A proline, set in a loop between a cysteine and a glycine, is the most distinctive residue of this site on a DUF2703 domain-containing protein from Nitrospinaceae. Around it lie the start of a helix and a longer stretch of loop rich in acidic side chains. The binder is an antibody Fv, numbered sequentially along each chain.

The target sequence is: MKIEFLYFKDCPGYLSTLHSLEKITADLSPRTTIEKIEITSEKQARQYRFLGSPSIRINGRDIEGGEEDLEYGLKCRIYSETGSGMPSEKLIRQALQAAGK

The starting design is: VH: EVQLVESGGGVVQPGGSLRLSCAASGFTLRSAYMSWIRQAPGKGLEWVSGIYGGGSKIYYRDSVKGRFTISRDNSRKTLYLQMNSLRAEDTAVYYCARTLDRRTYSLKLDYWGQGTTVTVSS VL: DIVMTQTPLSLPVTPGEPASISCRSNQDLQLSNGNNQLEWYLQKPGQSPRLLIYKASNRYSGVPDRFSGSGAGTDFTLRISRVEAEDVGVYYCMQGFIVRHTFGQGTKVDIK

The two are predicted to dock like this:
């Protein structure tokens, strides 16, 4: 299992999201490491197909899905489930559980 | 110059339908969070619906889910609100409003249209 | 839902005097970077609402400096240091924490 955490530091939800991801990963998959990827430019955002900060990918798939419908860029994102810049712990947990099967 | 101009309001009987339009200019519509906010006569402001992310992220107030549909046409720079099964409590002035934030996460509504009036009466 | 409660609902004022409006949220609006996601709007008679203050304390472009916002977490205040006749209208707080916006009931500011 490969976990990537992509972020742009000007978007305020990434720290709390990272803490949630680390906590849930330690609970469900304690031997898995999280690759943290800071996005600092529009060029890098296009290279990584960055949907906005924060993003979590498990085995290359975004935890919310639907990335084809979103604009790439150096930006903050809004999660559909929460209507905010942060995914819920439920969404993170469900994505990790699905990947563990 | 940023401009938002609503149209399509009118008088309709309960159970009827109307389609509101919001013509947008002076910014890239697909990059914005666009909202409909309404105000019943003599009452306060009430958020109704919003659309973001190329049109894939859509939100509704619970009282309008299943009856109202928000959409947008980015090439025509127009936001829409299709209102079906209208009720007396839907009587209001409807505003479209904009949030344009890419890098700092702000959901402020920095531009509002002039509003269009919807009256639902027998 | 995030519930926003304004007090007072009606505020008669004398020009030149200060005025203060309170807004309370049932939920913490502060993000981890310290930003409070709370906005203030003014709707003058016969007009659309206009943004005054964002992130609790930042004046929007073109807003006179007699308007100021303060507060954090769940309790916020809009202050007008010296009310002018053109400041009459209804003031609304709004949470900008999530996209499903909710407004306070409004505070009608009128000249005595």

All structures and effects described here come from a structural model and, however plausible, have not been verified by experiment. Each variant is made from the best design so far and compared with it.

What does heavy-chain R102Y do in CDR-H3? It brings a large predicted loss and is dropped. R102 makes a backbone-to-backbone hydrogen bond with target C76, but with tyrosine the model cannot place the antibody reliably. Either residue could supply that backbone, so the side chain probably matters, perhaps because a flexible cation suits this acidic region.

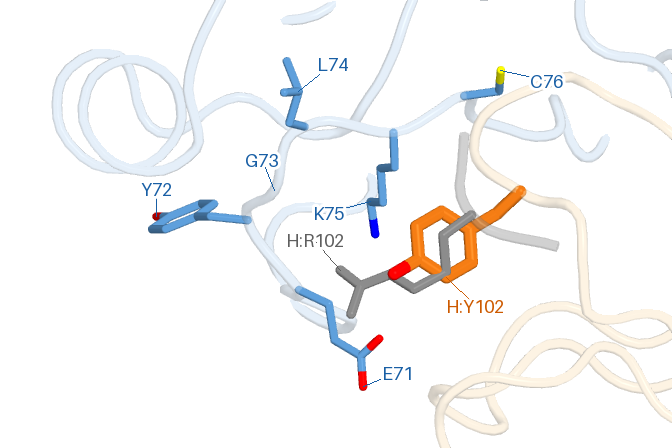
Heavy-chain R102Y near target E71, K75 and C76, with the old side chain gray, the new one orange and target residues blue. Only one of the repeated predictions is pictured each time, with dashes for its possible hydrogen bonds; the text goes by what most predictions agree on, which may be fewer bonds.

How does light-chain S32G fare in CDR-L1? Predicted binding is unchanged, and serine stays. Glycine gives up a hydrogen bond to the backbone of target P12, while heavy-chain G54 gains a backbone bond to target D69. The serine's bond appears either modest in value or easily compensated.

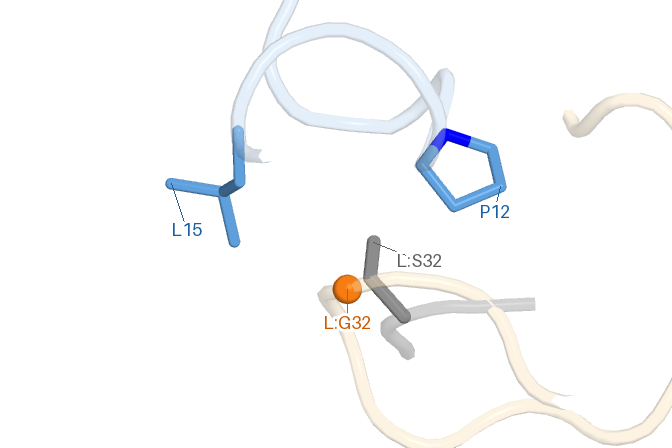
Light-chain S32G beside target P12 and L15.

What about light-chain F97L in CDR-L3? It is predicted to be tolerated, without benefit, and is not kept. Both hydrophobic side chains only graze target S84, suggesting a peripheral position. A new hydrogen bond from heavy-chain S56 to target D69 brings no net gain.

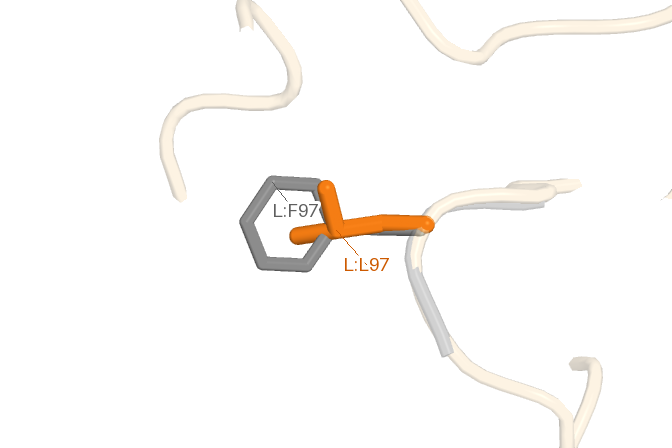
Light-chain F97L, with no target residue close enough to be drawn.

What follows from heavy-chain G54S in CDR-H2? It is predicted to be severely damaging and is discarded. G54 only brushes target D69, yet serine leaves no dependable model of the complex. The contacts do not explain this; the loop may need glycine's small size or backbone freedom.

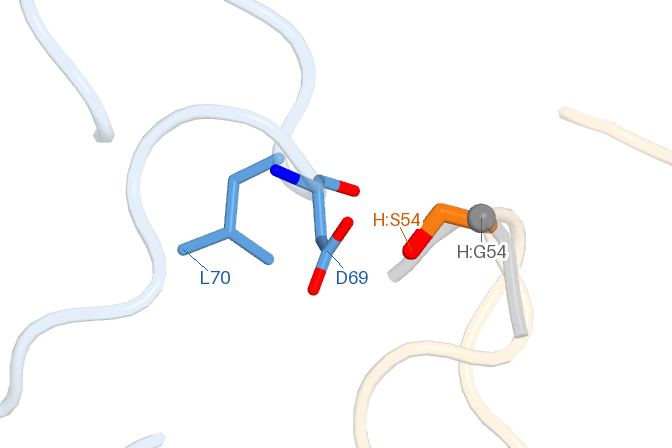
Heavy-chain G54S, laid onto the earlier design's pose, near target D69 and L70.

How does heavy-chain S31N affect the design from CDR-H1? Predicted binding is reduced, so serine remains. Both residues hardly reach target E71, but heavy-chain K57 stops packing against target I78. The cost may therefore be indirect, arising from a shift in the fit.

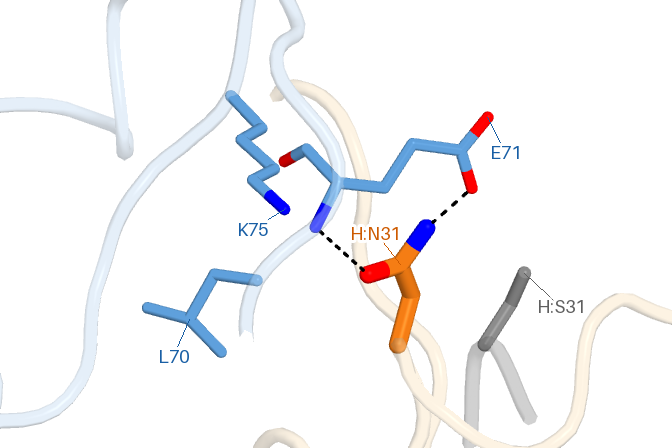
Heavy-chain S31N near target L70, E71 and K75.

What happens when heavy-chain Y52F, G53N and Y59L are combined in CDR-H2? The set is predicted to be advantageous and is carried forward. F52 retains the tyrosine's packing on target I78 and adds target S80. Position 53 stays marginal, and L59 largely withdraws from target S80 and G83.

Heavy-chain K57 also shifts, leaving target I78 to pack on E64 and hydrogen-bond to the G65 backbone, though it nears the like charge of R77. The loop as a whole may fit better, but no single replacement can be credited.

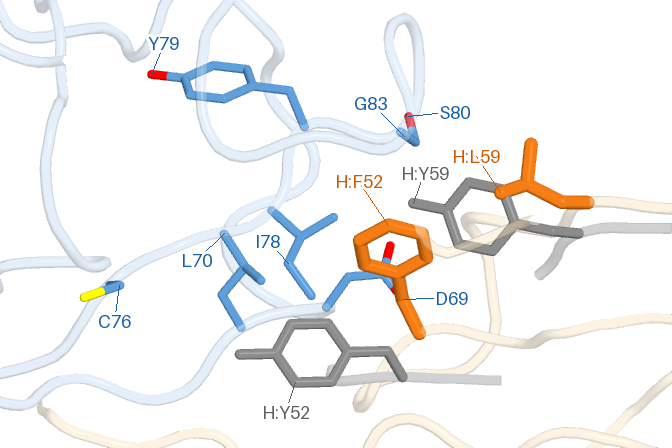
Heavy-chain Y52F and Y59L near target I78, Y79, S80 and G83.

What is the effect of light-chain S32D? It is predicted to boost binding and is kept. In the best design so far, serine hydrogen-bonds to the backbone of target G13; aspartate preserves that bond and also packs against G13. A target helix begins at Y14, and the free backbone NH groups at a helix's start suit a negative charge, which probably explains the gain.

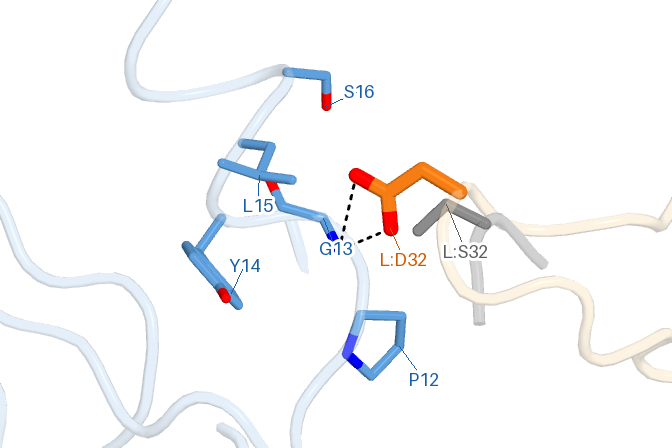
Light-chain S32D beside target P12 through S16.

How do heavy-chain N53G, S56N and L59Y perform together? They give a predicted gain and are adopted, restoring the original residues at 53 and 59. G53 and N56 make only glancing contact. Y59, however, reaches farther than leucine, hydrogen-bonding to the backbone of target Y79 and S80 and packing on G83.

Heavy-chain Y33 and Y105 now meet target I78, while heavy-chain F52 leaves I78 and S80, and heavy-chain K57 loses its bond to target G65. The tyrosine at 59 is a plausible contributor, though its effect is not isolated.

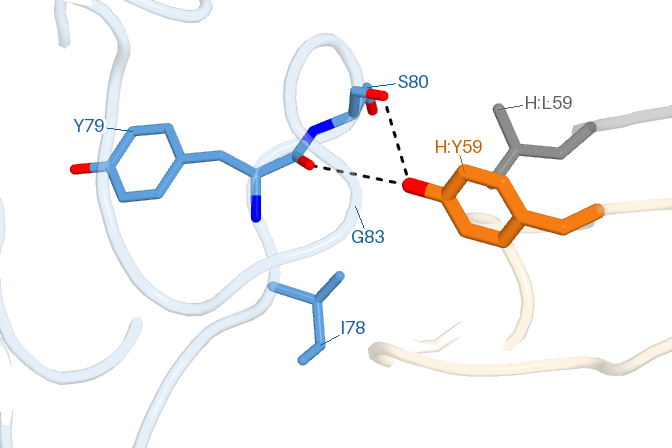
Heavy-chain L59Y near target I78, Y79, S80 and G83.

What does light-chain N33S do in CDR-L1? Predicted binding is sharply reduced, and asparagine stays. N33 packs on target P12, whereas the shorter serine makes no lasting contact. Light-chain D32 and N35 take up packing on the proline, and D32 loses its packing on target G13 and the backbone bonds it has by now formed with L15 and S16. N33 thus seems to help position its neighbor at the helix.

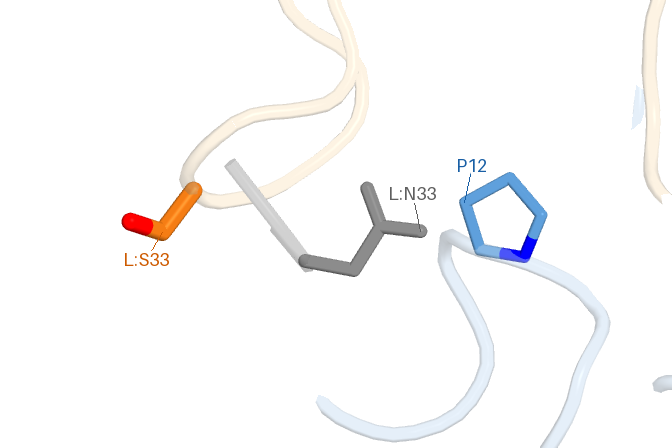
Light-chain N33S beside target P12.

What comes of heavy-chain Y59S and Y105F with light-chain D32E? The combination is predicted to diminish binding and is set aside. S59 forfeits the tyrosine's hydrogen bonds and packing. F105, in CDR-H3, keeps target P12, C76, S84 and G85 but loses I78, as does heavy-chain Y33. E32 still bonds to the start of the helix, so the heavy-chain replacements are the likelier, though unproven, cause.

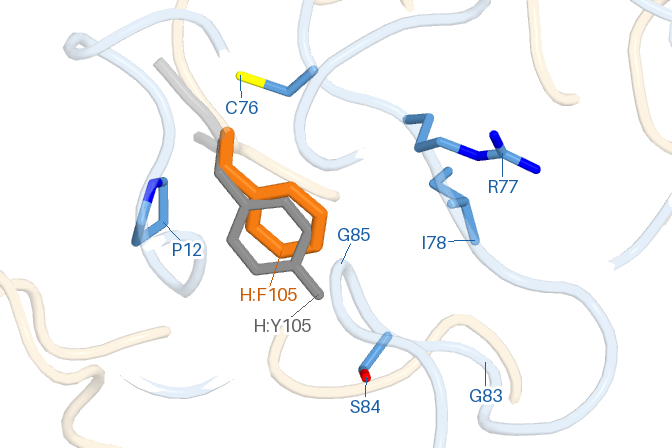
Heavy-chain Y105F among target P12, C76, I78, S84 and G85.

How do heavy-chain N56R and Y105N fare alongside light-chain N33G? The predicted loss is large, and none is kept. Beforehand, N56 only skims target D69, while Y105 and N33 both pack on target P12; afterwards, no trustworthy arrangement emerges. Removing both side chains from the proline could explain this, but the arginine may also contribute.

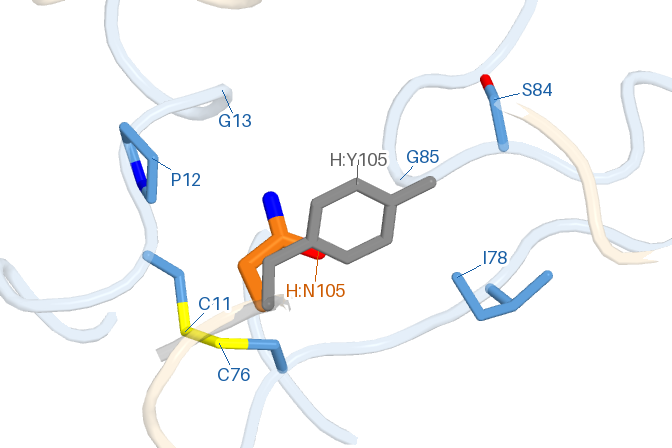
Heavy-chain Y105N near target P12, C76, I78 and S84.

What about heavy-chain R103I in CDR-H3? It is predicted to be highly damaging, so arginine remains. R103 forms a salt bridge with target E42, hydrogen-bonds to the L74 backbone and packs on L74. Isoleucine merely packs on target F8. Hydrophobic contact apparently cannot substitute for arginine's reach, charge and hydrogen bonding.

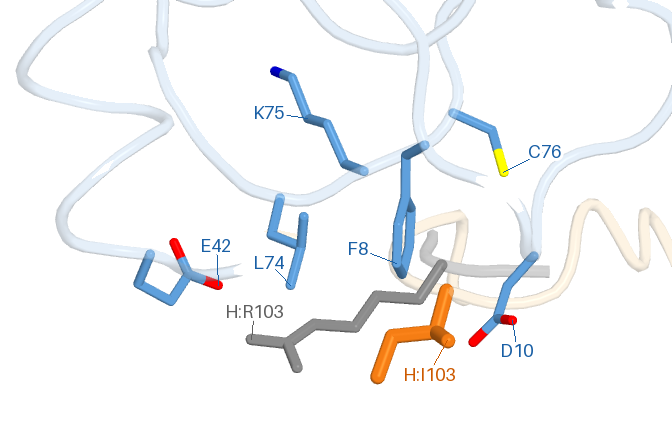
Heavy-chain R103I near target F8, E42 and L74.

What results from heavy-chain Y33L, G54Y and Y105F together? Predicted binding is greatly reduced, and the variant is dropped. L33, in CDR-H1, and F105 both lose target I78. Y54 packs on target D69 and L70 but gives up the glycine's backbone bond to E71, and heavy-chain Y59 loses its bond to target S80. The blame cannot be divided, although the result agrees with G54S in suggesting a need for glycine.

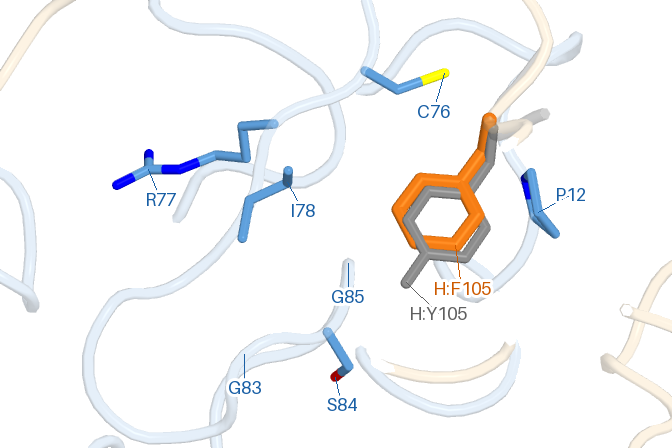
Heavy-chain Y105F near target P12, C76, I78 and G85.

What is the outcome of light-chain D32K? It is predicted to diminish binding drastically and is not adopted. D32 hydrogen-bonds to the backbone of target G13, L15 and S16 and to the S16 side chain. With lysine the model finds no convincing complex, plausibly because a long cation is ill suited to the positive end of a helix.

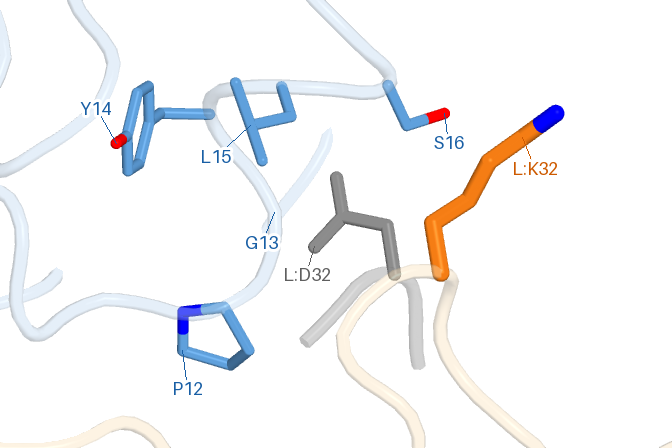
Light-chain D32K beside target G13, L15 and S16.

How does light-chain D32N compare? This too is a large predicted loss, and aspartate stays. Asparagine has nearly the same shape, yet the antibody's placement becomes uncertain. That points to charge, and to a carboxylate's ability to accept hydrogen bonds on both oxygens. Neutral serine and glycine were accommodated in an earlier background, so asparagine's mismatch may involve more than charge alone.

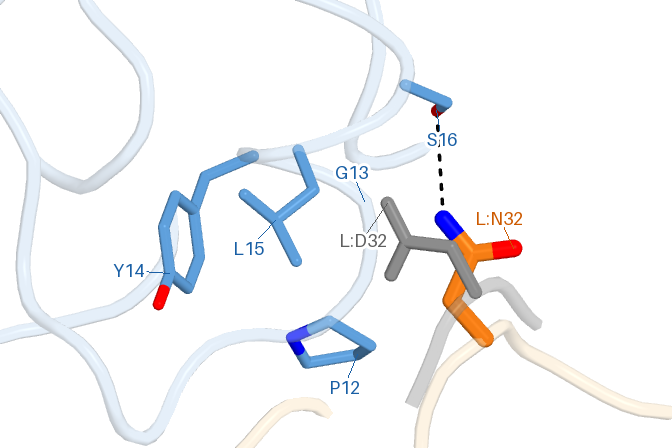
Light-chain D32N beside target P12 through S16.

And light-chain D32W? It is predicted to be severely damaging and is discarded. No reliable complex is modelled. The bulky indole cannot reproduce aspartate's bonds to the helix backbone and probably crowds the turn at target P12 and G13.

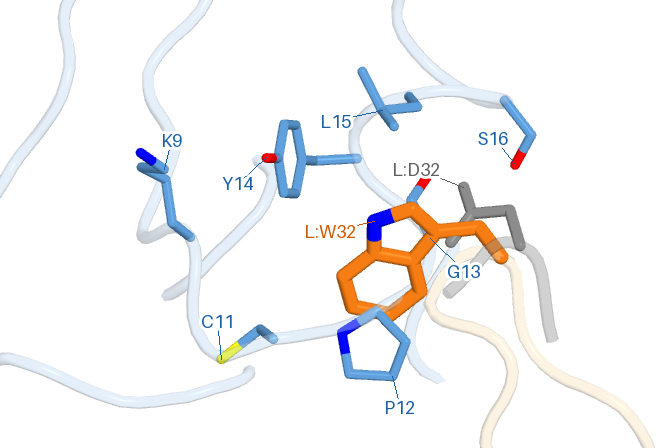
Light-chain D32W, laid onto the earlier design's pose, near target P12, G13 and S16.

What does heavy-chain G55R do in CDR-H2? Predicted binding is improved, and the replacement is carried forward. Glycine has no persistent contact, whereas arginine forms a salt bridge with target E68. Heavy-chain N56 gains packing and a backbone bond at target S80, and heavy-chain K57 packs on target I78. These gains seem to outweigh lost packing of heavy-chain Y105 on target C76 and G85, and of light-chain I98 on target G83.

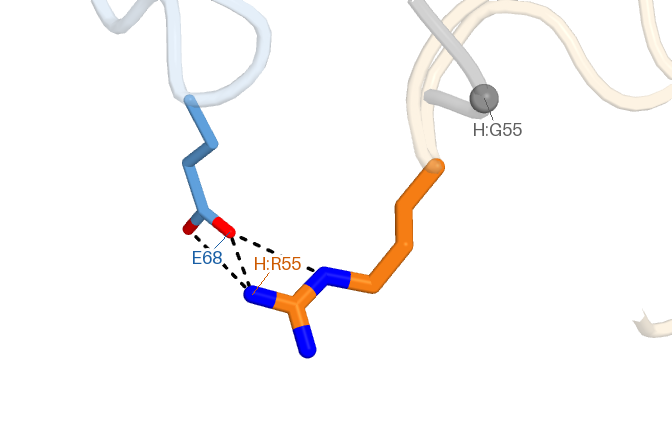
Heavy-chain G55R beside target E68, with the old binder laid onto the new pose.

What happens with heavy-chain R55G and N56S plus light-chain N33P? They bring a large predicted loss and are not kept. G55 cannot bridge to target E68, S56 trades target S80 for a hydrogen bond to E67, and P33 loses target P12. Heavy-chain K57 also loses its salt bridge to target E64. The result fits the earlier single replacements at heavy-chain 55 and light-chain 33, though each share is unknown.

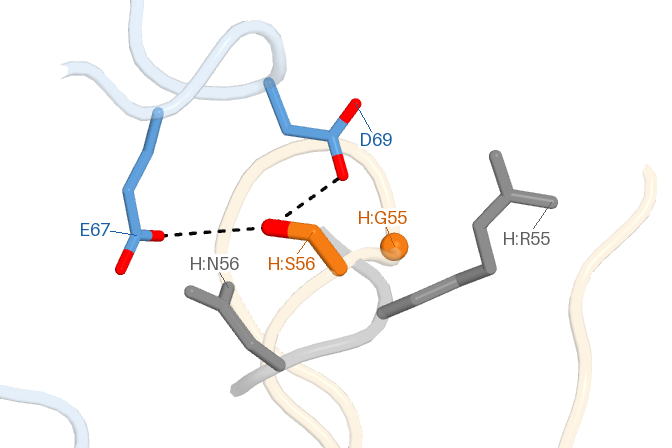
Heavy-chain N56S and R55G near target E67 and D69, with the old binder laid onto the new pose.

The best design overall carries heavy-chain Y52F, G55R and S56N with light-chain S32D. Its predicted binding is greatly improved over the start, and its interface is modelled with confidence.

Its sequence is: VH: EVQLVESGGGVVQPGGSLRLSCAASGFTLRSAYMSWIRQAPGKGLEWVSGIFGGRNKIYYRDSVKGRFTISRDNSRKTLYLQMNSLRAEDTAVYYCARTLDRRTYSLKLDYWGQGTTVTVSS VL: DIVMTQTPLSLPVTPGEPASISCRSNQDLQLDNGNNQLEWYLQKPGQSPRLLIYKASNRYSGVPDRFSGSGAGTDFTLRISRVEAEDVGVYYCMQGFIVRHTFGQGTKVDIK

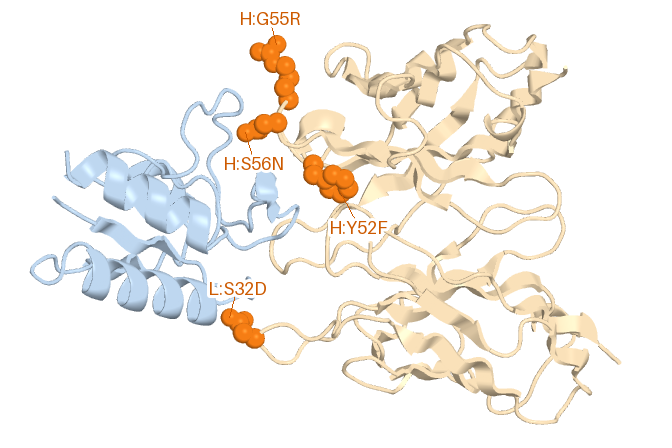
The final complex, with the target pale blue, the binder pale orange and side chains that differ from the start as orange spheres.

For this target, the predictions favor positive heavy-chain side chains facing the glutamates: R55 at target E68, K57 at E64, R102 at E71 and R103 at E42. At the helix start around target G13 to S16, they favor an acidic residue at light-chain 32, with aspartate best supported.

Between these charged anchors, they favor close packing. Light-chain L31 and N33 and heavy-chain Y105 cover target P12, while heavy-chain Y33 and Y105 and light-chain V99 cover target I78. Heavy-chain N56 and Y59 hydrogen-bond to target S80, and the backbones of heavy-chain R102 and light-chain V99 pair with those of target C76 and G83. The case for the tyrosines rests only on combined replacements.

The predictions argue against trading the CDR-H3 arginines for hydrophobic residues, adding a side chain at heavy-chain 54, shortening light-chain N33, or placing lysine, asparagine or tryptophan at light-chain 32.